The binder covered a largely hydrophobic surface, formed by helices, strands and loops, on a coenzyme Q-binding protein COQ10 START domain-containing protein from Metschnikowiaceae. It was a 67-residue minibinder with two helices. All structures and binding effects described here were computed, and none was tested by experiment.

Target sequence: MLSLKAPLISSRRSLFNFAQTSSQSYKVSKKINVPPSLLFEIVSDVSLYHEFVPFVTHSFINEYSKETNLPTEAGLRVGWKQYDEKFTCKLTCVKDKKVISESITISLFDHLYNEWNFKEVKNRFTNESSTYMELLLRYKFKNPVYNTVSSLFQSHVSELMIKAFEERALDLKIQRKMKDRIN

Starting binder: MSKKEKLQKKLEEIMEKSLPVLEEELKKIKKEAGEENEEEIKEYIKAAMKDFARPNLIQSSSVPFSQ

Predicted structure:
Amino acid sequence: MLSLKAPLISSRRSLFNFAQTSSQSYKVSKKINVPPSLLFEIVSDVSLYHEFVPFVTHSFINEYSKETNLPTEAGLRVGWKQYDEKFTCKLTCVKDKKVISESITISLFDHLYNEWNFKEVKNRFTNESSTYMELLLRYKFKNPVYNTVSSLFQSHVSELMIKAFEERALDLKIQRKMKDRIN
Amino acid sequence: MSKKEKLQKKLEEIMEKSLPVLEEELKKIKKEAGEENEEEIKEYIKAAMKDFARPNLIQSSSVPFSQ
């Protein structure tokens, strides 16, 4: 039995009435033709996300590690139509290798977790460095129907968001190469 | 049109496609629970679709923290 405010499956339900009540996990990998240091730089500097990430209207970093000088808390304001939401995450950064974000603002989710891993891949002929990135996304909406619906579109959403970061990284790589040739 | 705006337009299309799917799932749930009042079902769906849009926007944007 599901009511307006009761997303739980209760009493005797048939196997034809399914709603997901567990965390969703989504994993994707892609080779991006930039070095891991460049991709890490772009992913970890949340303060610039408003420049290139869809829906982001404001972005900031609240805290840095005293030991590494890498971000440890950051946030976004996102907007679409009449919706305007601000949220923050704790970040765990391992330079050039990993960025983990976990939402501190959980009113709309039971949890929201993202993990990026970057591995260097070298071209054997040119010695040029690329990145094999892996993205692990775990989330659970408070309403289990939302988990079911969201999971149907997650691959397309993730692909487009990865593309935003890829295009930003490639633009920066090109800009730095052009500057090096001129100097 | 900027690269950000082009990607956002594509994501908006995906978000718009998810709403009819949510609506259909919510209708099934209300009918299986025995609700027969069409106006109450309509108001329930309207409220749930509004409630879904905010977390869906956050989820669709949360990849940026991780990329």

Each candidate was made from the parent, the best design up to that point, and all substitutions were in the binder.

## Candidate 1: P64E

P64E was computed to be unfavorable. The proline, late in the second helix, had rested against target Y49, whereas glutamate found no lasting partner. The binder shifted and its F65 lost target V46 and S101, suggesting that the proline helped position its aromatic neighbor.

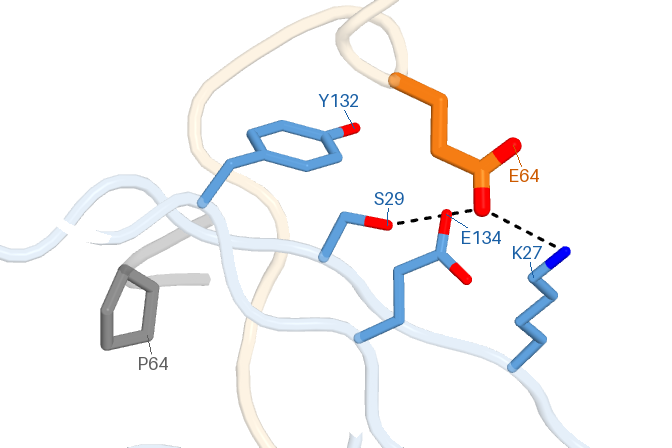
P64E with the old binder overlaid on the new pose, showing the old side chain in gray, the new in orange, and target K27, S29, Y132 and E134 in blue. Dashes in these pictures mark polar contacts in a single prediction; some don't hold up in repeat predictions, and the text doesn't count them.

## Candidate 2: Q59E

Q59E brought a large predicted loss. This second-helix glutamine had hydrogen-bonded to target S150 and Q154 amid F109, Y139 and F141. In a shifted pose, glutamate lost those bonds and lay by target F87 and F109, close to E85. A negative charge among aromatic rings and near another acid was probably costly.

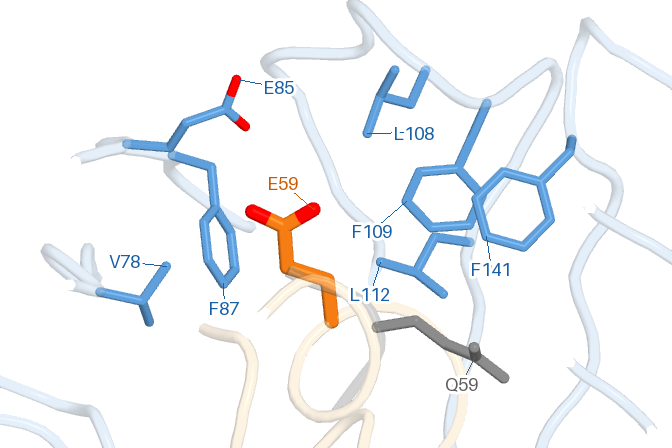
Q59E with target E85, F87, F109 and F141.

## Candidate 3: Y44I

Y44I made a poorer predicted binder. The second-helix tyrosine had no consistent target contact, while isoleucine reached target V145. However, the binder moved, separating its L22, I29 and Q59 from target Y146, V145 and Y139, respectively. Those losses may have outweighed the new contact.

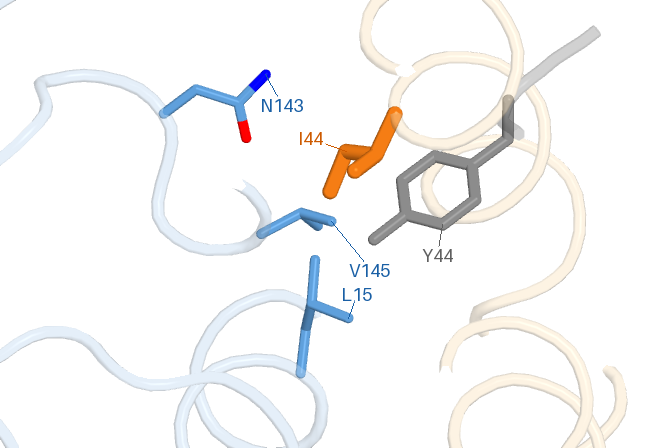
Y44I with target L15, N143 and V145, the old binder overlaid on the new pose.

## Candidate 4: M15I

M15I left predicted binding about the same, and the parent was kept. Both hydrophobic side chains reached from the first helix to target F55 and W80. A shift in pose removed some second-helix contacts without an evident penalty.

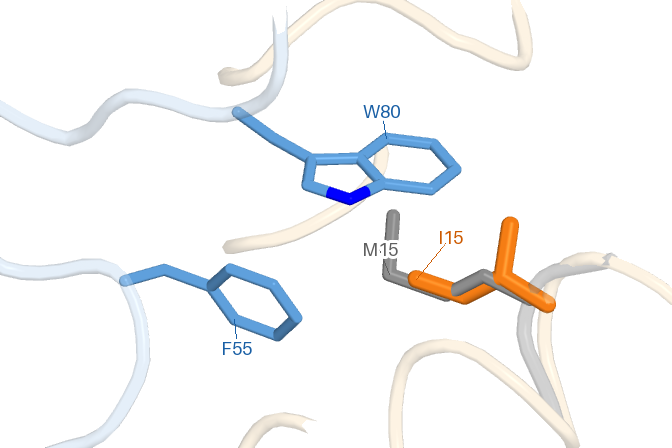
M15I with target F55 and W80.

## Candidate 5: I14L, I29V and N56V

Together, I14L, I29V and N56V were computed to be neutral. In the first helix, leucine preserved contact with target F153 and H156, while the shorter V29 left target V145 and only grazed T148. In the second, V56 met target F153, whereas asparagine had merely brushed F141. The pose shifted, with gains and losses apparently balancing.

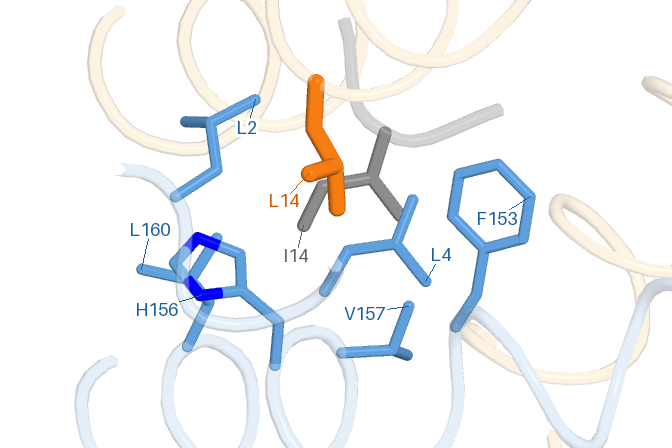
I14L with target F153, H156, V157 and L160.

## Candidate 6: S18Q, Y44T and P64K

S18Q, Y44T and P64K were predicted to destabilize the complex greatly. In a different pose, binder Q18 still touched target F153, T44 reached target V145, and K64 lost the proline's contact with target Y49. Replacing that proline had also been unfavorable alone, but its share of this loss could not be separated.

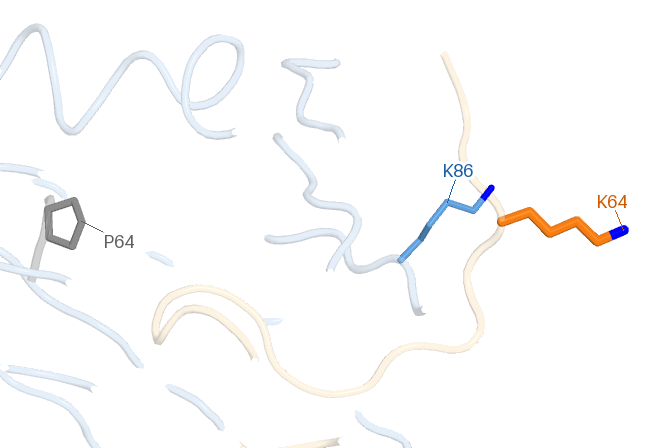
P64K with target K86, the old binder overlaid on the new pose.

## Candidate 7: Q8L

The predicted effect of Q8L was strongly negative. This first-helix glutamine had lain against target P54 and F55 and hydrogen-bonded to the F55 backbone. A leucine side chain cannot make that bond, a plausible cause, although the candidate's pose was too uncertain to interpret.

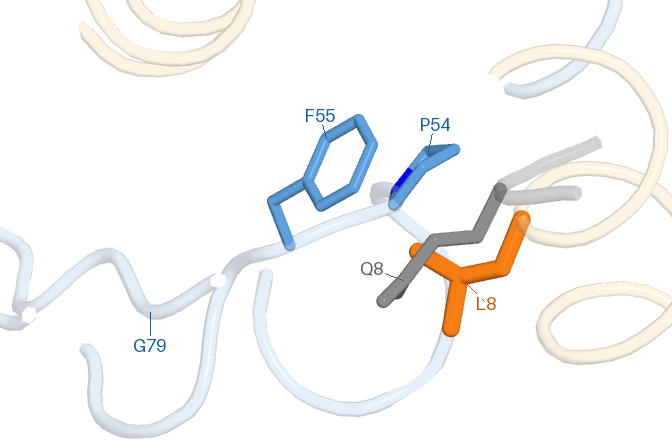
Q8L with target P54, F55 and G79.

## Candidate 8: S18T, A48L and I58L

Combining S18T, A48L and I58L gave a far poorer predicted binder. In the parent, S18 touched target F153, the A48 backbone bonded to target Y146, and I58 nestled among target E85, F87, L108 and F109. Added bulk or altered branching may have spoiled the fit, but no reliable pose emerged to show how.

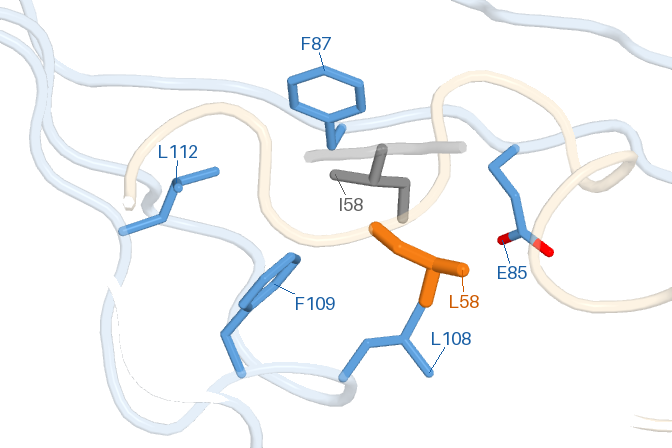
I58L with target E85, F87, L108 and F109, the candidate overlaid on the parent's pose.

## Candidate 9: I29E

I29E produced no clear predicted change. Isoleucine had leaned on target V145, which glutamate scarcely reached, while binder E25 gained contact with target V149. Tolerance of a charge suggested that this first-helix hydrophobic contact contributed little.

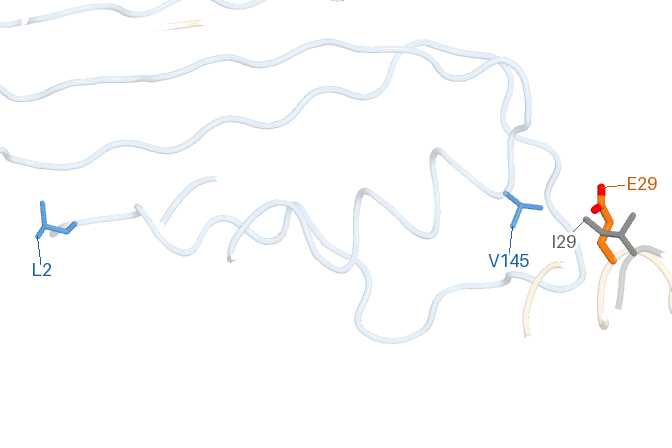
I29E with target L2 and V145.

## Candidate 10: A33L, A48S and P55G

A33L, A48S and P55G delivered a large predicted gain and were carried forward in a new parent. Binder position 33, in the first helix, had no persistent target contact before or after. In the second helix, S48 kept the backbone hydrogen bond to target Y146 and also settled against that residue. Glycine only skimmed target L108, F109 and F141, where proline had sat snugly.

Nearby, binder D51, F52 and Q59 gained target L108, S150 and L112, respectively, though some other contacts disappeared. Removing a rigid proline may have let the helix seat better, but no substitution was tested alone.

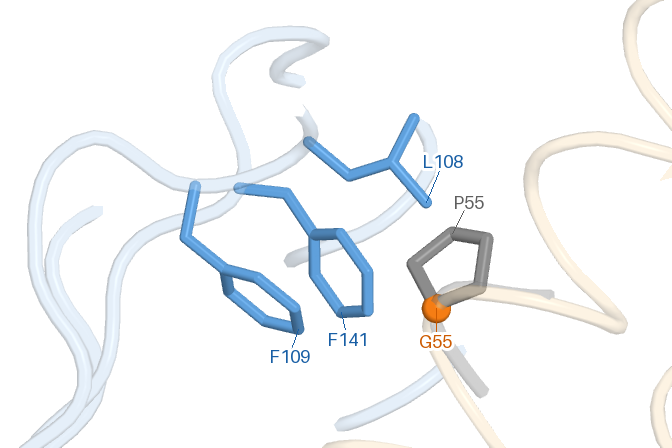
P55G with target L108, F109 and F141.

## Candidate 11: M15I

On the new parent, M15I was again computed to be neutral. Isoleucine retained methionine's partners, target F55 and W80. Binder E12 gained a hydrogen bond to target W80 while binder L57 and Q59 lost some packing, apparently an even trade.

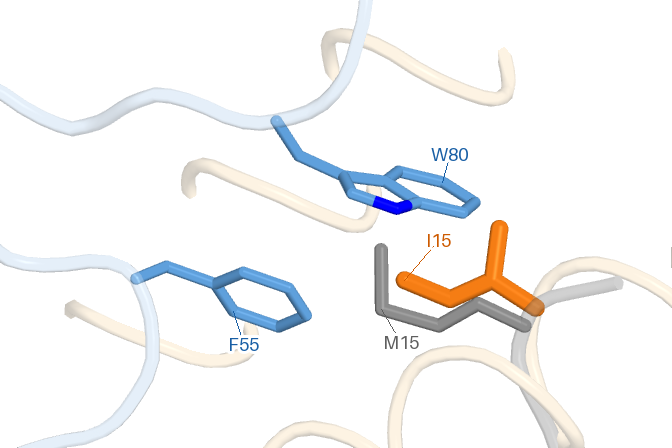
M15I beside target F55 and W80.

## Candidate 12: L7I, L57E and F65V

L7I, L57E and F65V were computed to be highly unfavorable together. Binder I7 added target P54 and L160, while E57 kept leucine's neighbors and hydrogen-bonded to the backbone of target G79 and W80. Binder F65 had filled a pocket including target V46, Y49, L76, F87 and C89, but valine only brushed F87 and S103. Emptying that pocket, placing a charge among aromatic residues, or both could explain the loss.

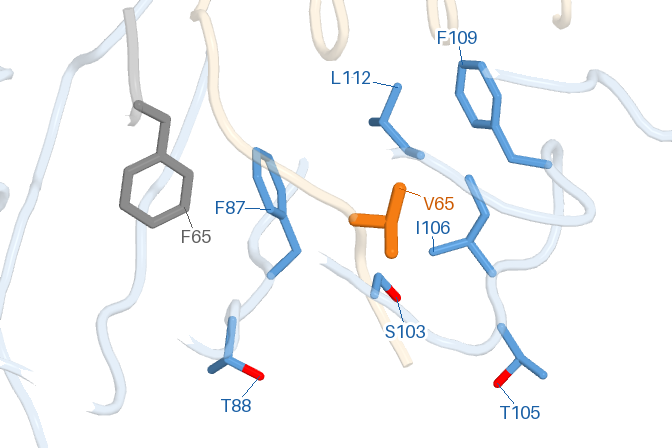
F65V with target F87, S103, I106 and F109, the old binder overlaid on the new pose.

## Candidate 13: L7I

Alone, L7I had essentially no predicted effect. Isoleucine kept the first helix's contacts with target K163 and A164 and added P54 and L160, so more contacts did not ensure a gain. This pointed to L57E, F65V or both as the source of the preceding loss.

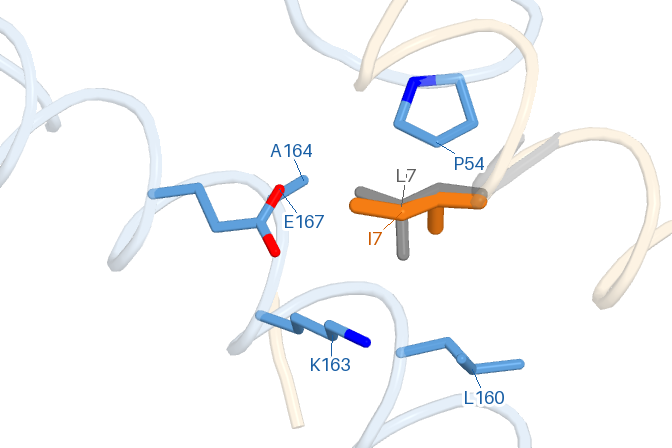
L7I with target P54, L160, K163 and A164.

## Candidate 14: E12L

E12L was predicted to destabilize the complex. Leucine met target F55 and W80, as glutamate had, but neighboring binder M15 lost both, and binder L11 lost target M161. Although leucine generally suits aromatic surfaces, here it may have displaced useful first-helix packing that gains elsewhere did not repay.

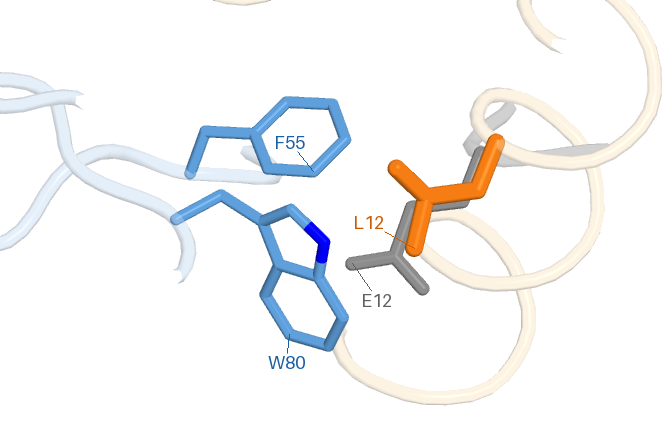
E12L with target F55 and W80.

## Candidate 15: V21Q, Y44R and I58V

V21Q, Y44R and I58V resulted in a predicted loss. Binder Q21 kept target V149 but exchanged F153 for L152, and R44 lacked even tyrosine's faint contact with target N143. Binder V58 retained target E85, F87 and F109 with a smaller side chain. Reduced hydrophobic coverage was a possible cause, with no single substitution identifiable as responsible.

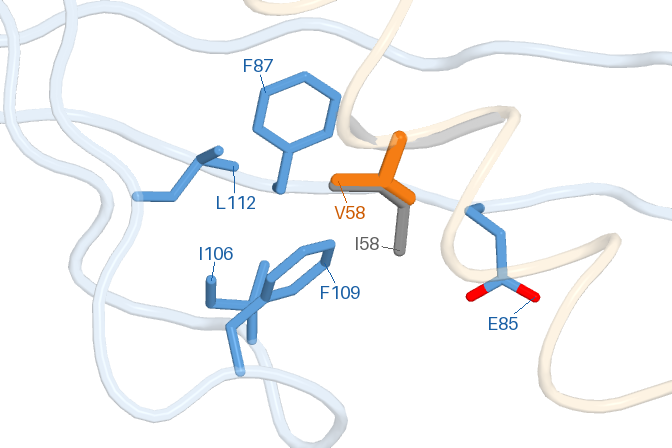
I58V with target E85, F87, I106 and F109.

## Candidate 16: Q59L

Q59L was computed to be favorable, and this candidate became the parent. Leucine gave up glutamine's hydrogen bond to target Q154 and its contact with L112, but kept F109 and Y139, added L137 and F141, and still touched Q154. This mostly nonpolar pocket seemed to prefer a hydrocarbon side chain to an amide, consistent with the earlier large predicted loss for glutamate.

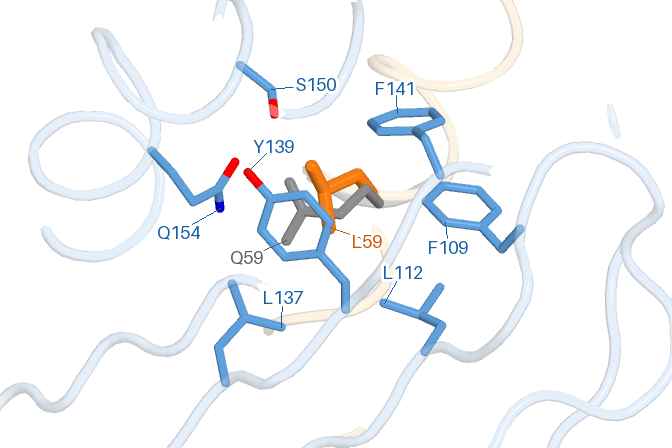
Q59L with target F109, L137, Y139, F141 and Q154.

## Candidate 17: K4R, I14P and S62T

With K4R, I14P and S62T, predicted binding was about unchanged, so the parent stayed. Arginine hydrogen-bonded to the target backbone at V53 and V56, where lysine had used H50 and V56. Proline, despite its tendency to disrupt helices, kept target F153 and H156 and added V157. Threonine retained target L112 but lost serine's contact with F87 and backbone bond to N114. Opposing effects may have cancelled.

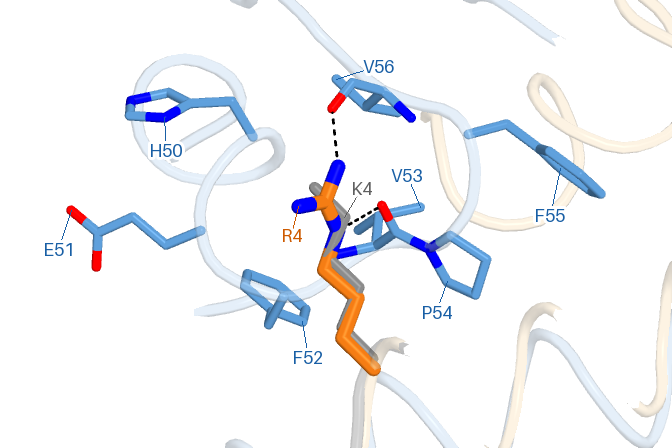
K4R with target H50, F52, V53 and V56.

## What the predictions favored

The best design was candidate 16, carrying A33L, A48S, P55G and Q59L. It was a far better predicted binder than the start, with a confidently modeled interface.

Final binder: MSKKEKLQKKLEEIMEKSLPVLEEELKKIKKELGEENEEEIKEYIKASMKDFARGNLILSSSVPFSQ

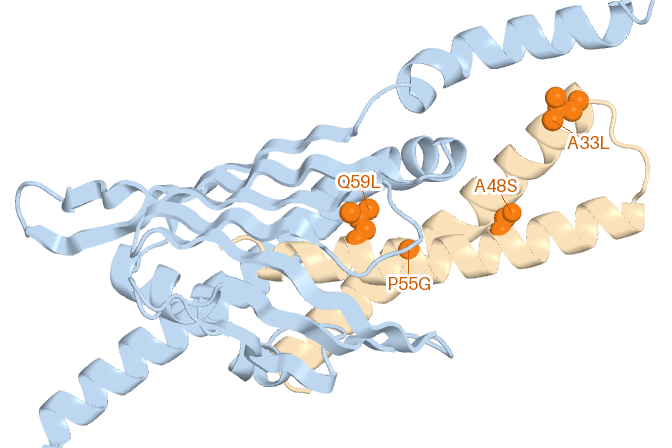
The final complex, with the target in pale blue, the binder in pale orange and side chains differing from the start as orange spheres.

Along the binder's first helix, the predictions favored glutamine at position 8, bonding to the target F55 backbone, and glutamate at 12, each over leucine. Hydrophobic residues at 7, 11 and 15 covered target F55, W80, M161 and A164, with isoleucine tolerated at 7 and 15. Binder K3 and E16 formed salt bridges to target D171 and K81, though neither was varied.

In the second helix, the predictions favored leucine at 59, among target F109, L137, Y139 and F141, and the small residues S48 and G55, introduced together with first-helix L33. They also supported keeping binder Y44 and P64. Evidence for aliphatic L57 and I58 and a large aromatic at 65 was less direct, coming from combined substitutions. The clearest things to avoid were a negative charge at 59, a charged replacement for proline at 64, and loss of the hydrogen-bonding side chain at 8.